Biochemist: The target is the TrbM protein from Gammaproteobacteria: MKKTLLSTAFLCITASVSVPAQADNACKVVICLFGKMTGTSGGAGCHSAEKQFFSLNAFKKREHFNPAKTFALRQAFLGECIEADPATVSQVLSQFGRIRG

The starting nanobody, numbered sequentially like the target, is: QVQLVESGGGLVQAGDSLRLSCAASGRSISTDNMGWFRQALGKEREFVAVITARGGRIYYTDSVKGRFTISRDNAKNTVYLQMNSLKPEDTAVYYCARLNLFRRDGTPPGPELVYWGQGTQVTVSS

The two are predicted to dock like this:
């Protein structure tokens, strides 16, 4: 009856593995938009990443597009890629951050 | 002022392997973010793989995951692309590139956002 704690501790160890898919995905989006900004990528491998980025749209009442909030959503999303150069991210957002997707 | 020269391309059959090399000269690329891109006839140049200098993170386009491996050897000032299980759709000119995309240690490498190599042809016959 007093041995149950060992089994629980073993299960907790197996649950500690995390997959950084969200951060990895944001960095792929940065790569793809960097390519788009420089006129060099846009192949099939970047279609889903571009779709994900441009699907981040904010709206005012009556469903009017809100460029400023859209920029903030996209900035927060690209900010998940902590290894991205802030100056490069700023350039990407300057070009693509306010465009209705 | 870096010069990037790709080599190791050629004609192979589906299922074969090739290793591409990107030799850099003029300056060290040990603190640079590097990548491989490819361009098939009549298509836009597309992202294949990126390796960062800081943290050594690696990113692949979905169609090459599990088949291609990017690596670097800073002592040889060289970046590699190991391409396994090649398919006809991998046929393209492959370009090495230095990218001003991710955080890096040390002095910035220059103003260009992307600096391209000359390319090497890879042709995969069925």

Structural biologist: Every structure and binding effect here is predicted from modelled interfaces, not measured.

Biochemist: Take L101I, R103A, T107V and P108S in the binder's CDR3 loop. Leu101 touches target Val30, Ile31 and Phe34, Arg103 engages target Ile82, Glu83 and Pro86, and the others lack steady contacts. Beneficial, detrimental or neutral?

Structural biologist: Detrimental, in the prediction. Backbone-to-backbone hydrogen bonds survive, but Ile101 loses target Val30, and Ala103 loses arginine's packing and its bond to target Ile82. Those losses may explain it.

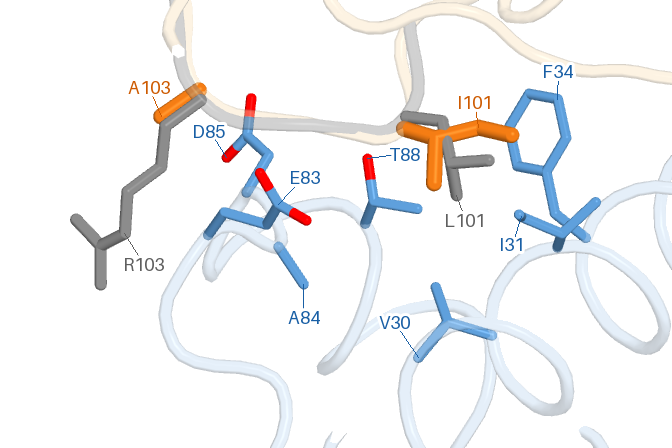
L101I and R103A, with old side chains gray and new ones orange, near target Val30, Ile31 and Glu83 in blue. Here and below, any dashes link polar atoms that lie close in one sampled model; the text follows the consensus of the predictions, so the two can differ.

Biochemist: How do Y59F, L99M, F102Y and R103K affect affinity? Tyr59 in CDR2 contacts target Asp24, Cys27 and Ile31, Leu99 grazes target Phe34, and Phe102 and Arg103 both meet target Glu83.

Structural biologist: Predicted affinity decreases sharply. No reliable binding pose emerges, so contacts cannot show which mutation is responsible.

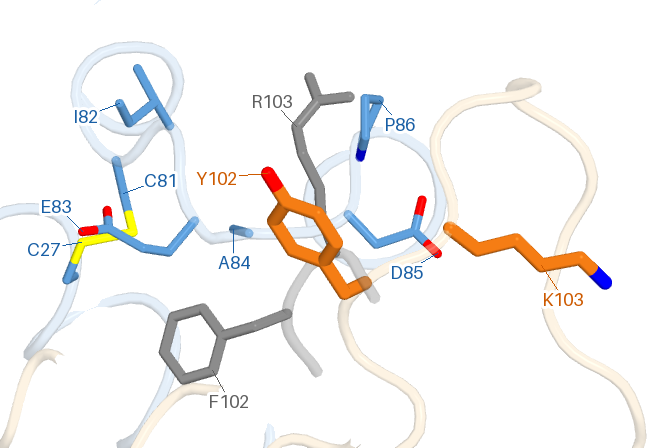
F102Y and R103K beside target Cys27, Cys81 and Glu83.

Biochemist: How would you describe T52I, L101P, R103S and G106E? Thr52 and Gly106 have no steady partners, while Leu101 and Arg103 bond to the target backbone at Asp85 and Glu83.

Structural biologist: Strongly negative, most likely, with no dependable modelled complex. Proline lacks a backbone NH and could disrupt that pairing, though its effect is not isolated.

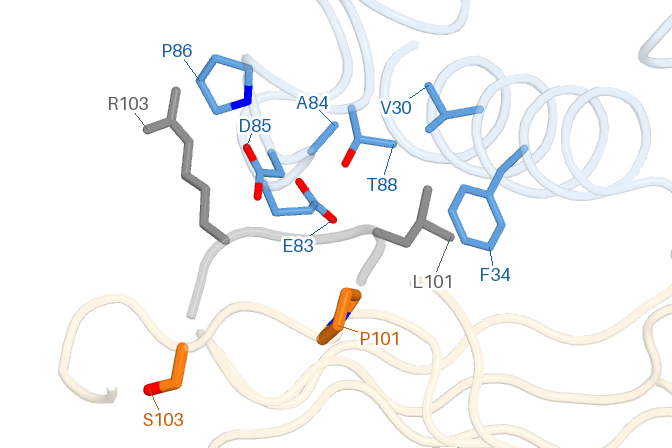
L101P and R103S, laid onto the baseline pose, near target Phe34, Glu83 and Asp85.

Biochemist: Choose a label for F102N alone. The binder's Phe102 sits among target Cys27, Ile31, Cys81, Glu83 and Ala84.

Structural biologist: Highly detrimental, as computed, and the pose becomes uncertain. A small polar amide probably cannot replace a ring that bridges the target's helix and loop.

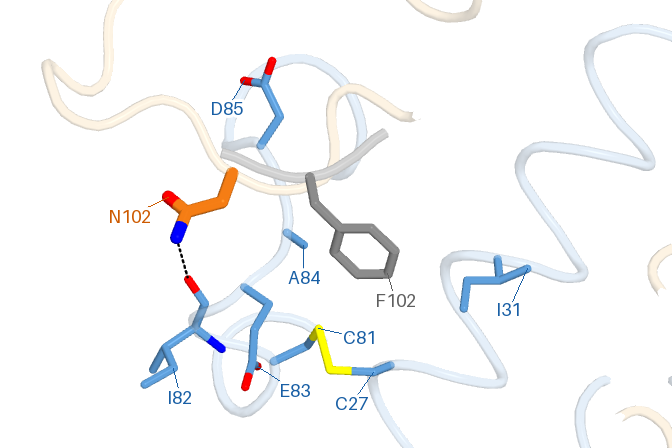
F102N among target Cys27, Ile31, Cys81 and Ala84.

Biochemist: Evaluate Y59N, L101R, F102Y and R103S. The first three original residues all touch target Ile31, and Arg103 lies along target Glu83 and Pro86.

Structural biologist: Expected affinity falls steeply, without a trustworthy pose. More polar side chains plausibly suit the hydrophobic surface around target Ile31 poorly.

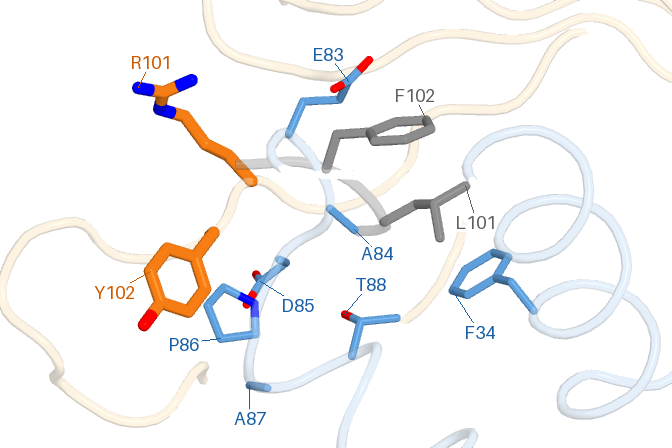
F102Y and L101R, laid onto the baseline pose, near target Phe34, Glu83 and Asp85.

Biochemist: What is the impact of R57E, N100M, F102L and V114Y? Arg57 forms a salt bridge with target Glu83, Asn100's backbone bonds to target Thr88, Phe102 meets target Ile31, and Val114 touches target Phe34 and Thr38.

Structural biologist: Very negative, the prediction suggests, with no settled placement. Charge reversal near target Glu83 and loss of the binder's Phe102 ring could both contribute.

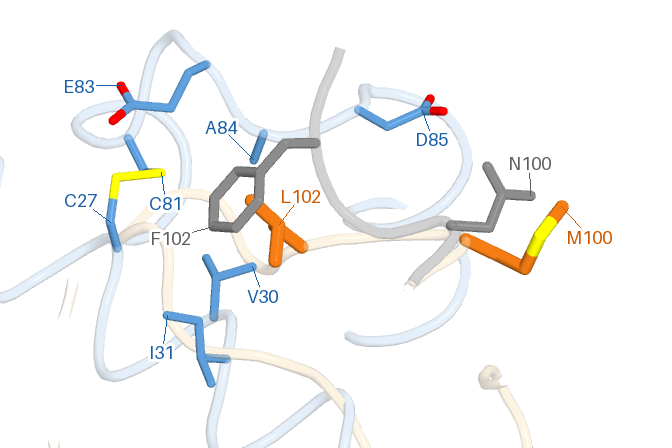
F102L and N100M, laid onto the baseline pose, near target Cys27, Ile31 and Glu83.

Biochemist: Which label fits L101H? The leucine rests against target Val30, Ile31 and Phe34.

Structural biologist: Severely detrimental in the model, which finds no convincing pose. Polar imidazole is probably a poor match for that nonpolar helix face.

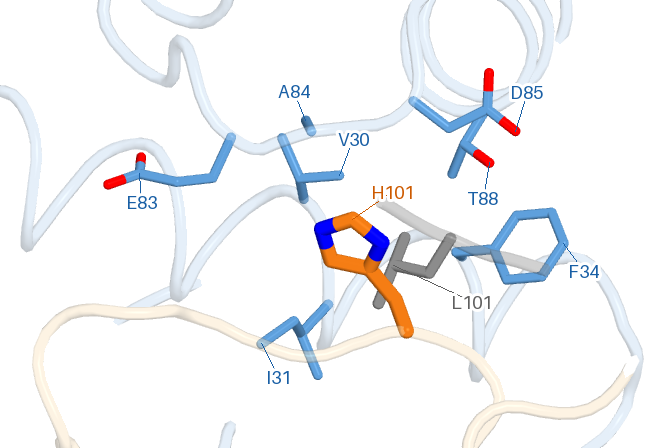
L101H beside target Val30, Ile31 and Phe34.

Biochemist: What happens to affinity with R57Y, N100V, F102V and R103N? Asn100 bonds to target Thr88, and the other three converge on target Glu83.

Structural biologist: It is predicted to drop greatly, leaving the interface unresolved. Removing a salt bridge while shrinking the binder's residues 102 and 103 may sacrifice too much contact.

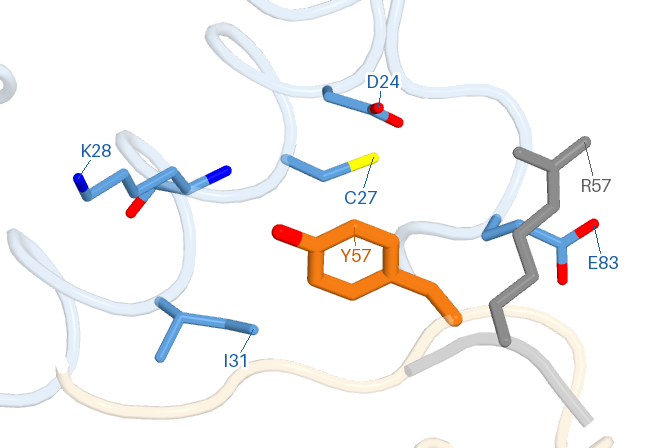
R57Y near target Asp24, Cys27 and Glu83.

Biochemist: How would you describe F102H, which swaps the ring lying against target Cys27, Ile31 and Cys81 for another?

Structural biologist: Most likely very negative, with no credible computed pose. Aromaticity alone seems insufficient, since histidine is smaller and more polar.

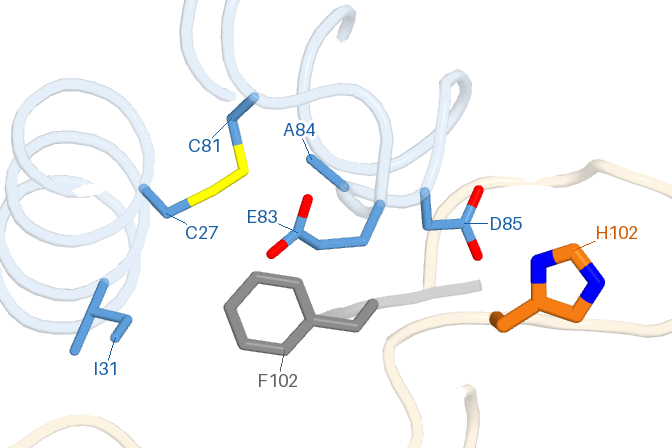
F102H, laid onto the baseline pose, among target Cys27, Ile31 and Cys81.

Biochemist: Is R103K alone beneficial, detrimental or neutral? The arginine bonds to the backbones of target Ile82 and Glu83 and leans on target Glu83 and Pro86.

Structural biologist: Beneficial, by prediction, and this mutant replaces the starting design as the baseline. Lysine keeps those contacts and adds target Ala84, perhaps because its slimmer tip fits the loop better.

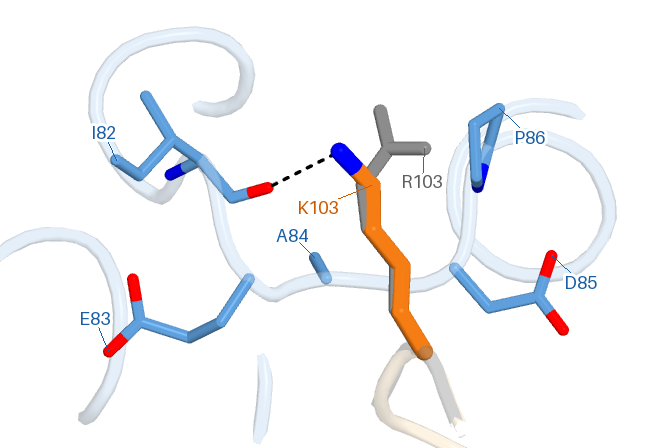
R103K beside target Ile82, Glu83, Ala84 and Pro86.

Biochemist: Evaluate R57H, Y59F, N100S and L113F. In this baseline, Arg57 and Tyr59 make polar contacts with target Glu83, Asn100 bonds to target Thr88, and Leu113 touches target Phe34, Met37 and Thr38.

Structural biologist: Computed affinity decreases sharply, and no pose is reliable. Losing both the charge and the hydroxyl facing target Glu83 is one possible cause.

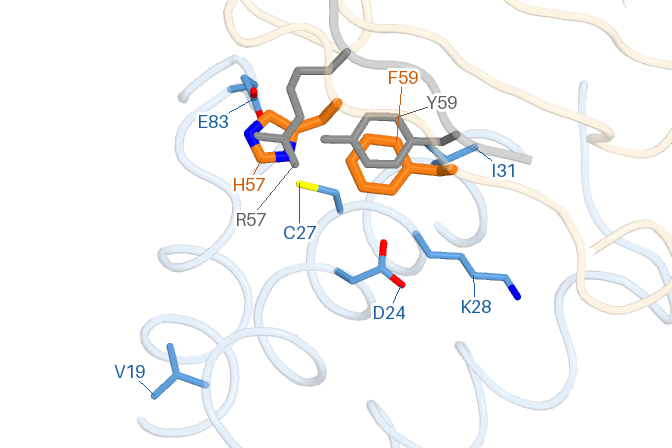
Y59F and R57H near target Val19, Cys27, Ile31 and Glu83.

Biochemist: And the impact of R57F alone? Besides its salt bridge, Arg57 now touches target Val19.

Structural biologist: Negligible, according to the prediction, so the baseline keeps arginine. Phe57 instead meets target Cys27 and Ile31. The framework gains contacts with target Ser41, while binder Arg45, Val50 and Tyr59 lose some packing, so gains and losses may cancel.

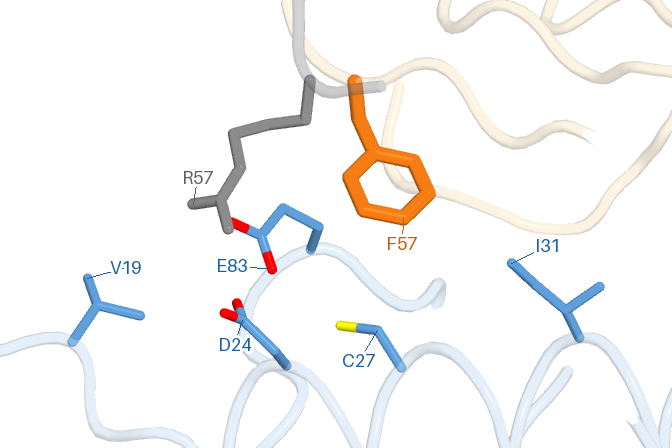
R57F near target Val19, Cys27, Ile31 and Glu83.

Biochemist: Give F102T a label. The baseline's ring contacts target Ile31, Cys81, Glu83 and Ala84.

Structural biologist: Strongly detrimental, as modelled, with no clear docking position. Threonine is presumably too short and polar to fill that space.

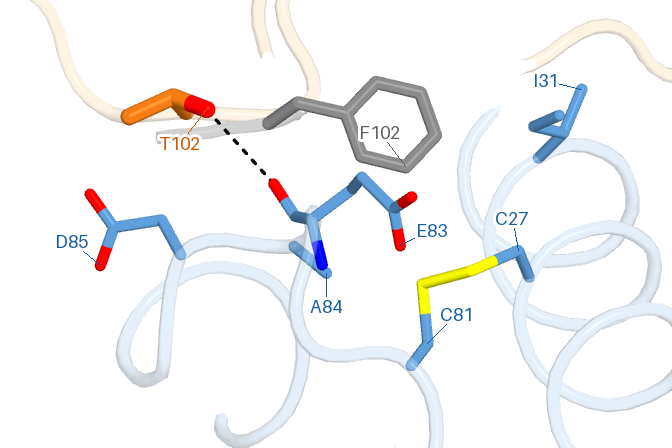
F102T among target Ile31, Cys81, Glu83 and Ala84.

Biochemist: How does affinity respond to L101I, K103G, P108S and E112Q? Leu101 meets the target helix around Ile31, Lys103 grips the target loop around Glu83, and the others make no lasting contact.

Structural biologist: A large decrease is predicted, and the pose is uncertain. Glycine removes lysine's side chain and, with a proline also gone, may leave CDR3 too flexible.

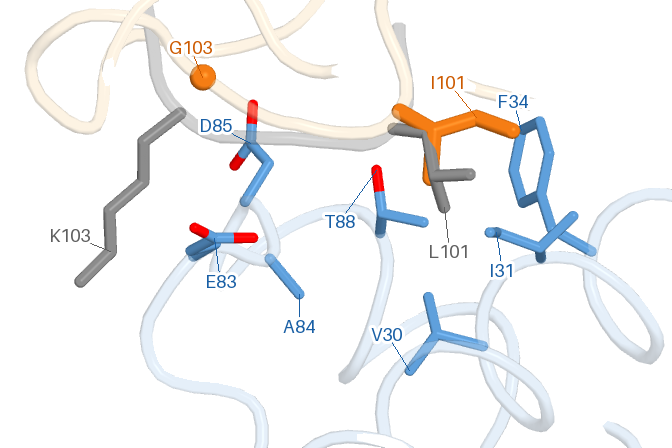
L101I and K103G near target Ile31, Phe34 and Glu83.

Biochemist: Describe the impact of N100R, L101I, T107Y and E112P. Asn100 bonds to target Thr88, Leu101 covers target Val30, Ile31 and Phe34, and Thr107 and Glu112 lack steady partners.

Structural biologist: Positive, the model indicates, and all four join Lys103 in the baseline. The pose shifts, with Pro112 against target Phe34, Thr88 and Gln91. Ile101 trades target Val30 for packing and a backbone bond with target Thr88, which Arg100 only brushes, while Tyr107 stays uninvolved. The new packing may help, but no single mutation can take the credit.

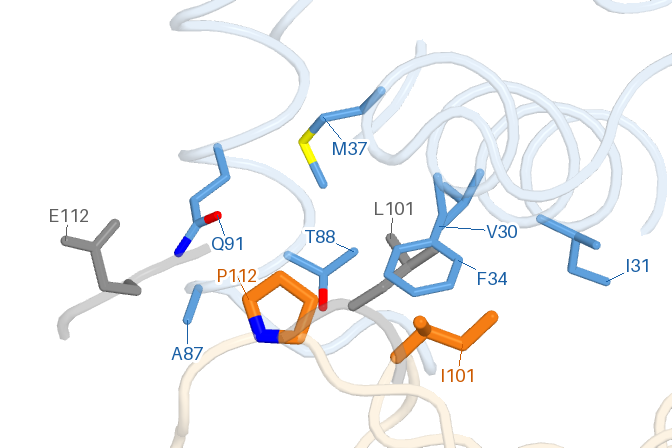
L101I and E112P near target Ile31, Phe34, Thr88 and Gln91.

Biochemist: Which label suits R100L, I101T, F102E and P109E? Arg100 skims target Thr88, Ile101 and Phe102 share target Ile31, and Pro109 rests on target Pro86.

Structural biologist: Heavily detrimental in the prediction, with no dependable pose. The mutant gives up hydrophobic side chains, and its glutamates could be repelled by target Glu83 and Asp85.

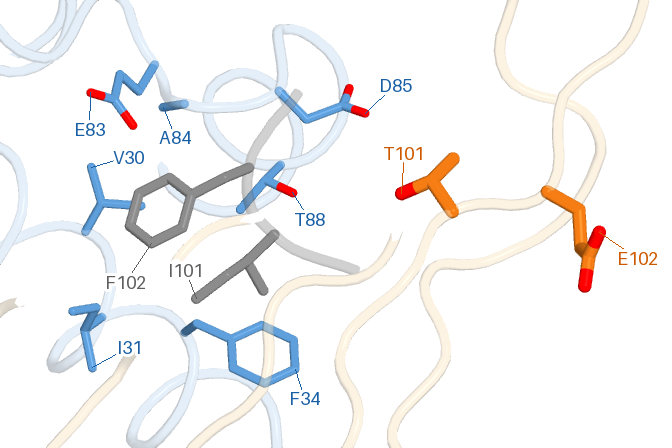
I101T and F102E, laid onto the baseline pose, near target Ile31, Glu83 and Asp85.

Biochemist: Evaluate T52I, R100Q, K103L and P112R. Thr52 and Arg100 graze target Glu83 and Thr88 respectively, Lys103 bonds to target Ile82, and Pro112 touches target Phe34, Thr88 and Gln91.

Structural biologist: Modelled affinity falls greatly, although Ile52 contacts target Glu83 and Arg112 forms a salt bridge with target Asp85. Losing the bond to target Ile82 and the packing against target Pro86 and Gln91 may outweigh those gains.

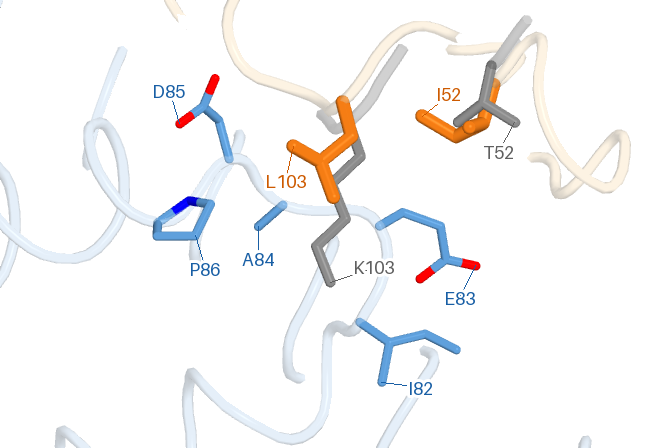
K103L and T52I beside target Ile82, Glu83 and Asp85.

Biochemist: What impact do R100L, K103R, P108S and P111D have? Lys103 holds the target loop from Ile82 to Pro86, while the others lightly touch target Thr88, Asp85 and Gln91, respectively.

Structural biologist: Strongly negative, most likely, in a different predicted pose. Leu100 engages target Phe34, Asp85 and Thr88, but Arg103 leaves the loop and merely grazes target Ile31. Losing that anchor is a plausible cause.

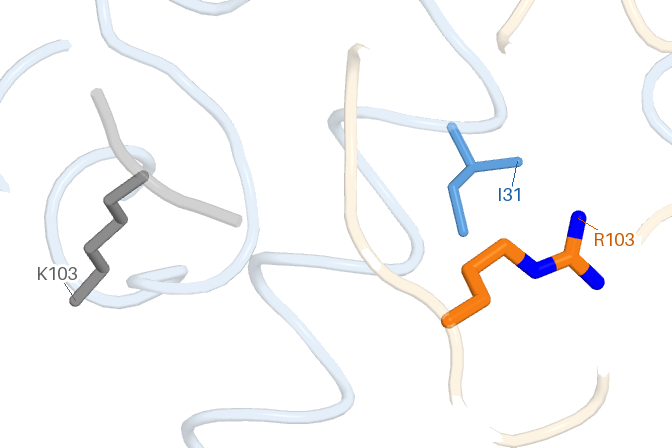
K103R near target Ile31, with the baseline binder laid onto the mutant's pose.

Biochemist: Choose a label for T52N, Y59M, F102R and P108R. Tyr59 and Phe102 both contact target Cys27 and Ile31, while Thr52 skims target Glu83 and Pro108 skims target Asp85.

Structural biologist: Detrimental, as computed, and the binder docks differently. Asn52 bonds to target Asp85, and Met59 covers much of Phe102's former site, perhaps partly compensating. Arg102 finds no steady target partner, and Arg108 sits near target Arg98, where repulsion is likely.

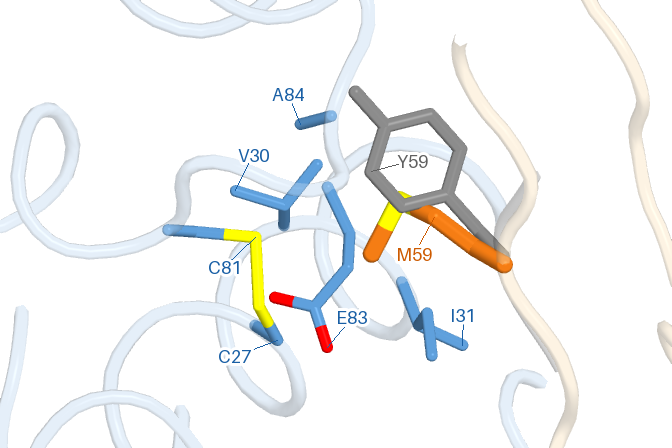
Y59M near target Cys27, Val30, Ile31 and Ala84, with the baseline binder laid onto the mutant's pose.

Biochemist: Which design comes out best overall?

Structural biologist: The one carrying N100R, L101I, R103K, T107Y and E112P, which has a confidently modelled interface and is predicted to bind far better than the start: QVQLVESGGGLVQAGDSLRLSCAASGRSISTDNMGWFRQALGKEREFVAVITARGGRIYYTDSVKGRFTISRDNAKNTVYLQMNSLKPEDTAVYYCARLRIFKRDGYPPGPPLVYWGQGTQVTVSS

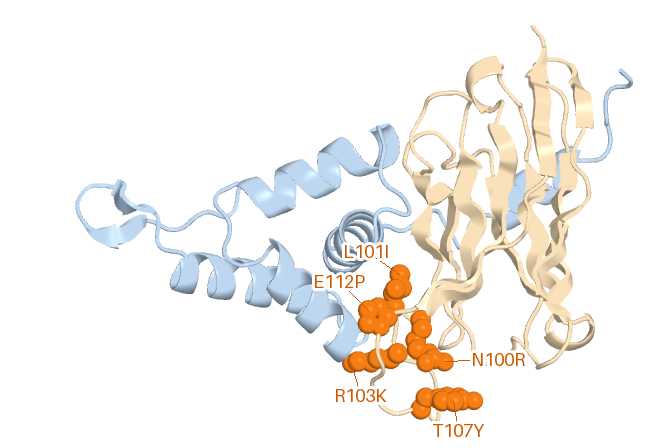
The whole final complex, with the target pale blue, the binder pale orange and side chains that differ from the start as orange spheres.

Biochemist: So what does this target want from a binder?

Structural biologist: The predictions favor an interface centered on binder positions 101 to 103, whose backbone pairs with target Glu83 and Asp85. Position 101 suits an aliphatic side chain, leucine or isoleucine, against target Ile31 and Phe34. Position 102 favors phenylalanine between the target's helix and loop. At 103, lysine does best, bonding to the backbone of target Ile82, and it is the only gain traced to a single mutation.

Around that core, the favored design places Pro112 against target Phe34, Thr88 and Gln91, Tyr59 against target Cys27 and Ile31, and framework residues along the target loop from Thr40 to Gly43. Binder position 57 accepts arginine or phenylalanine.

The predictions argue against histidine at binder position 101 and smaller, polar residues at 102. Less directly, since the mutations come in groups, they discourage charges at either position and short or nonpolar replacements at 103. New contacts elsewhere do not appear to make up for disturbing that core.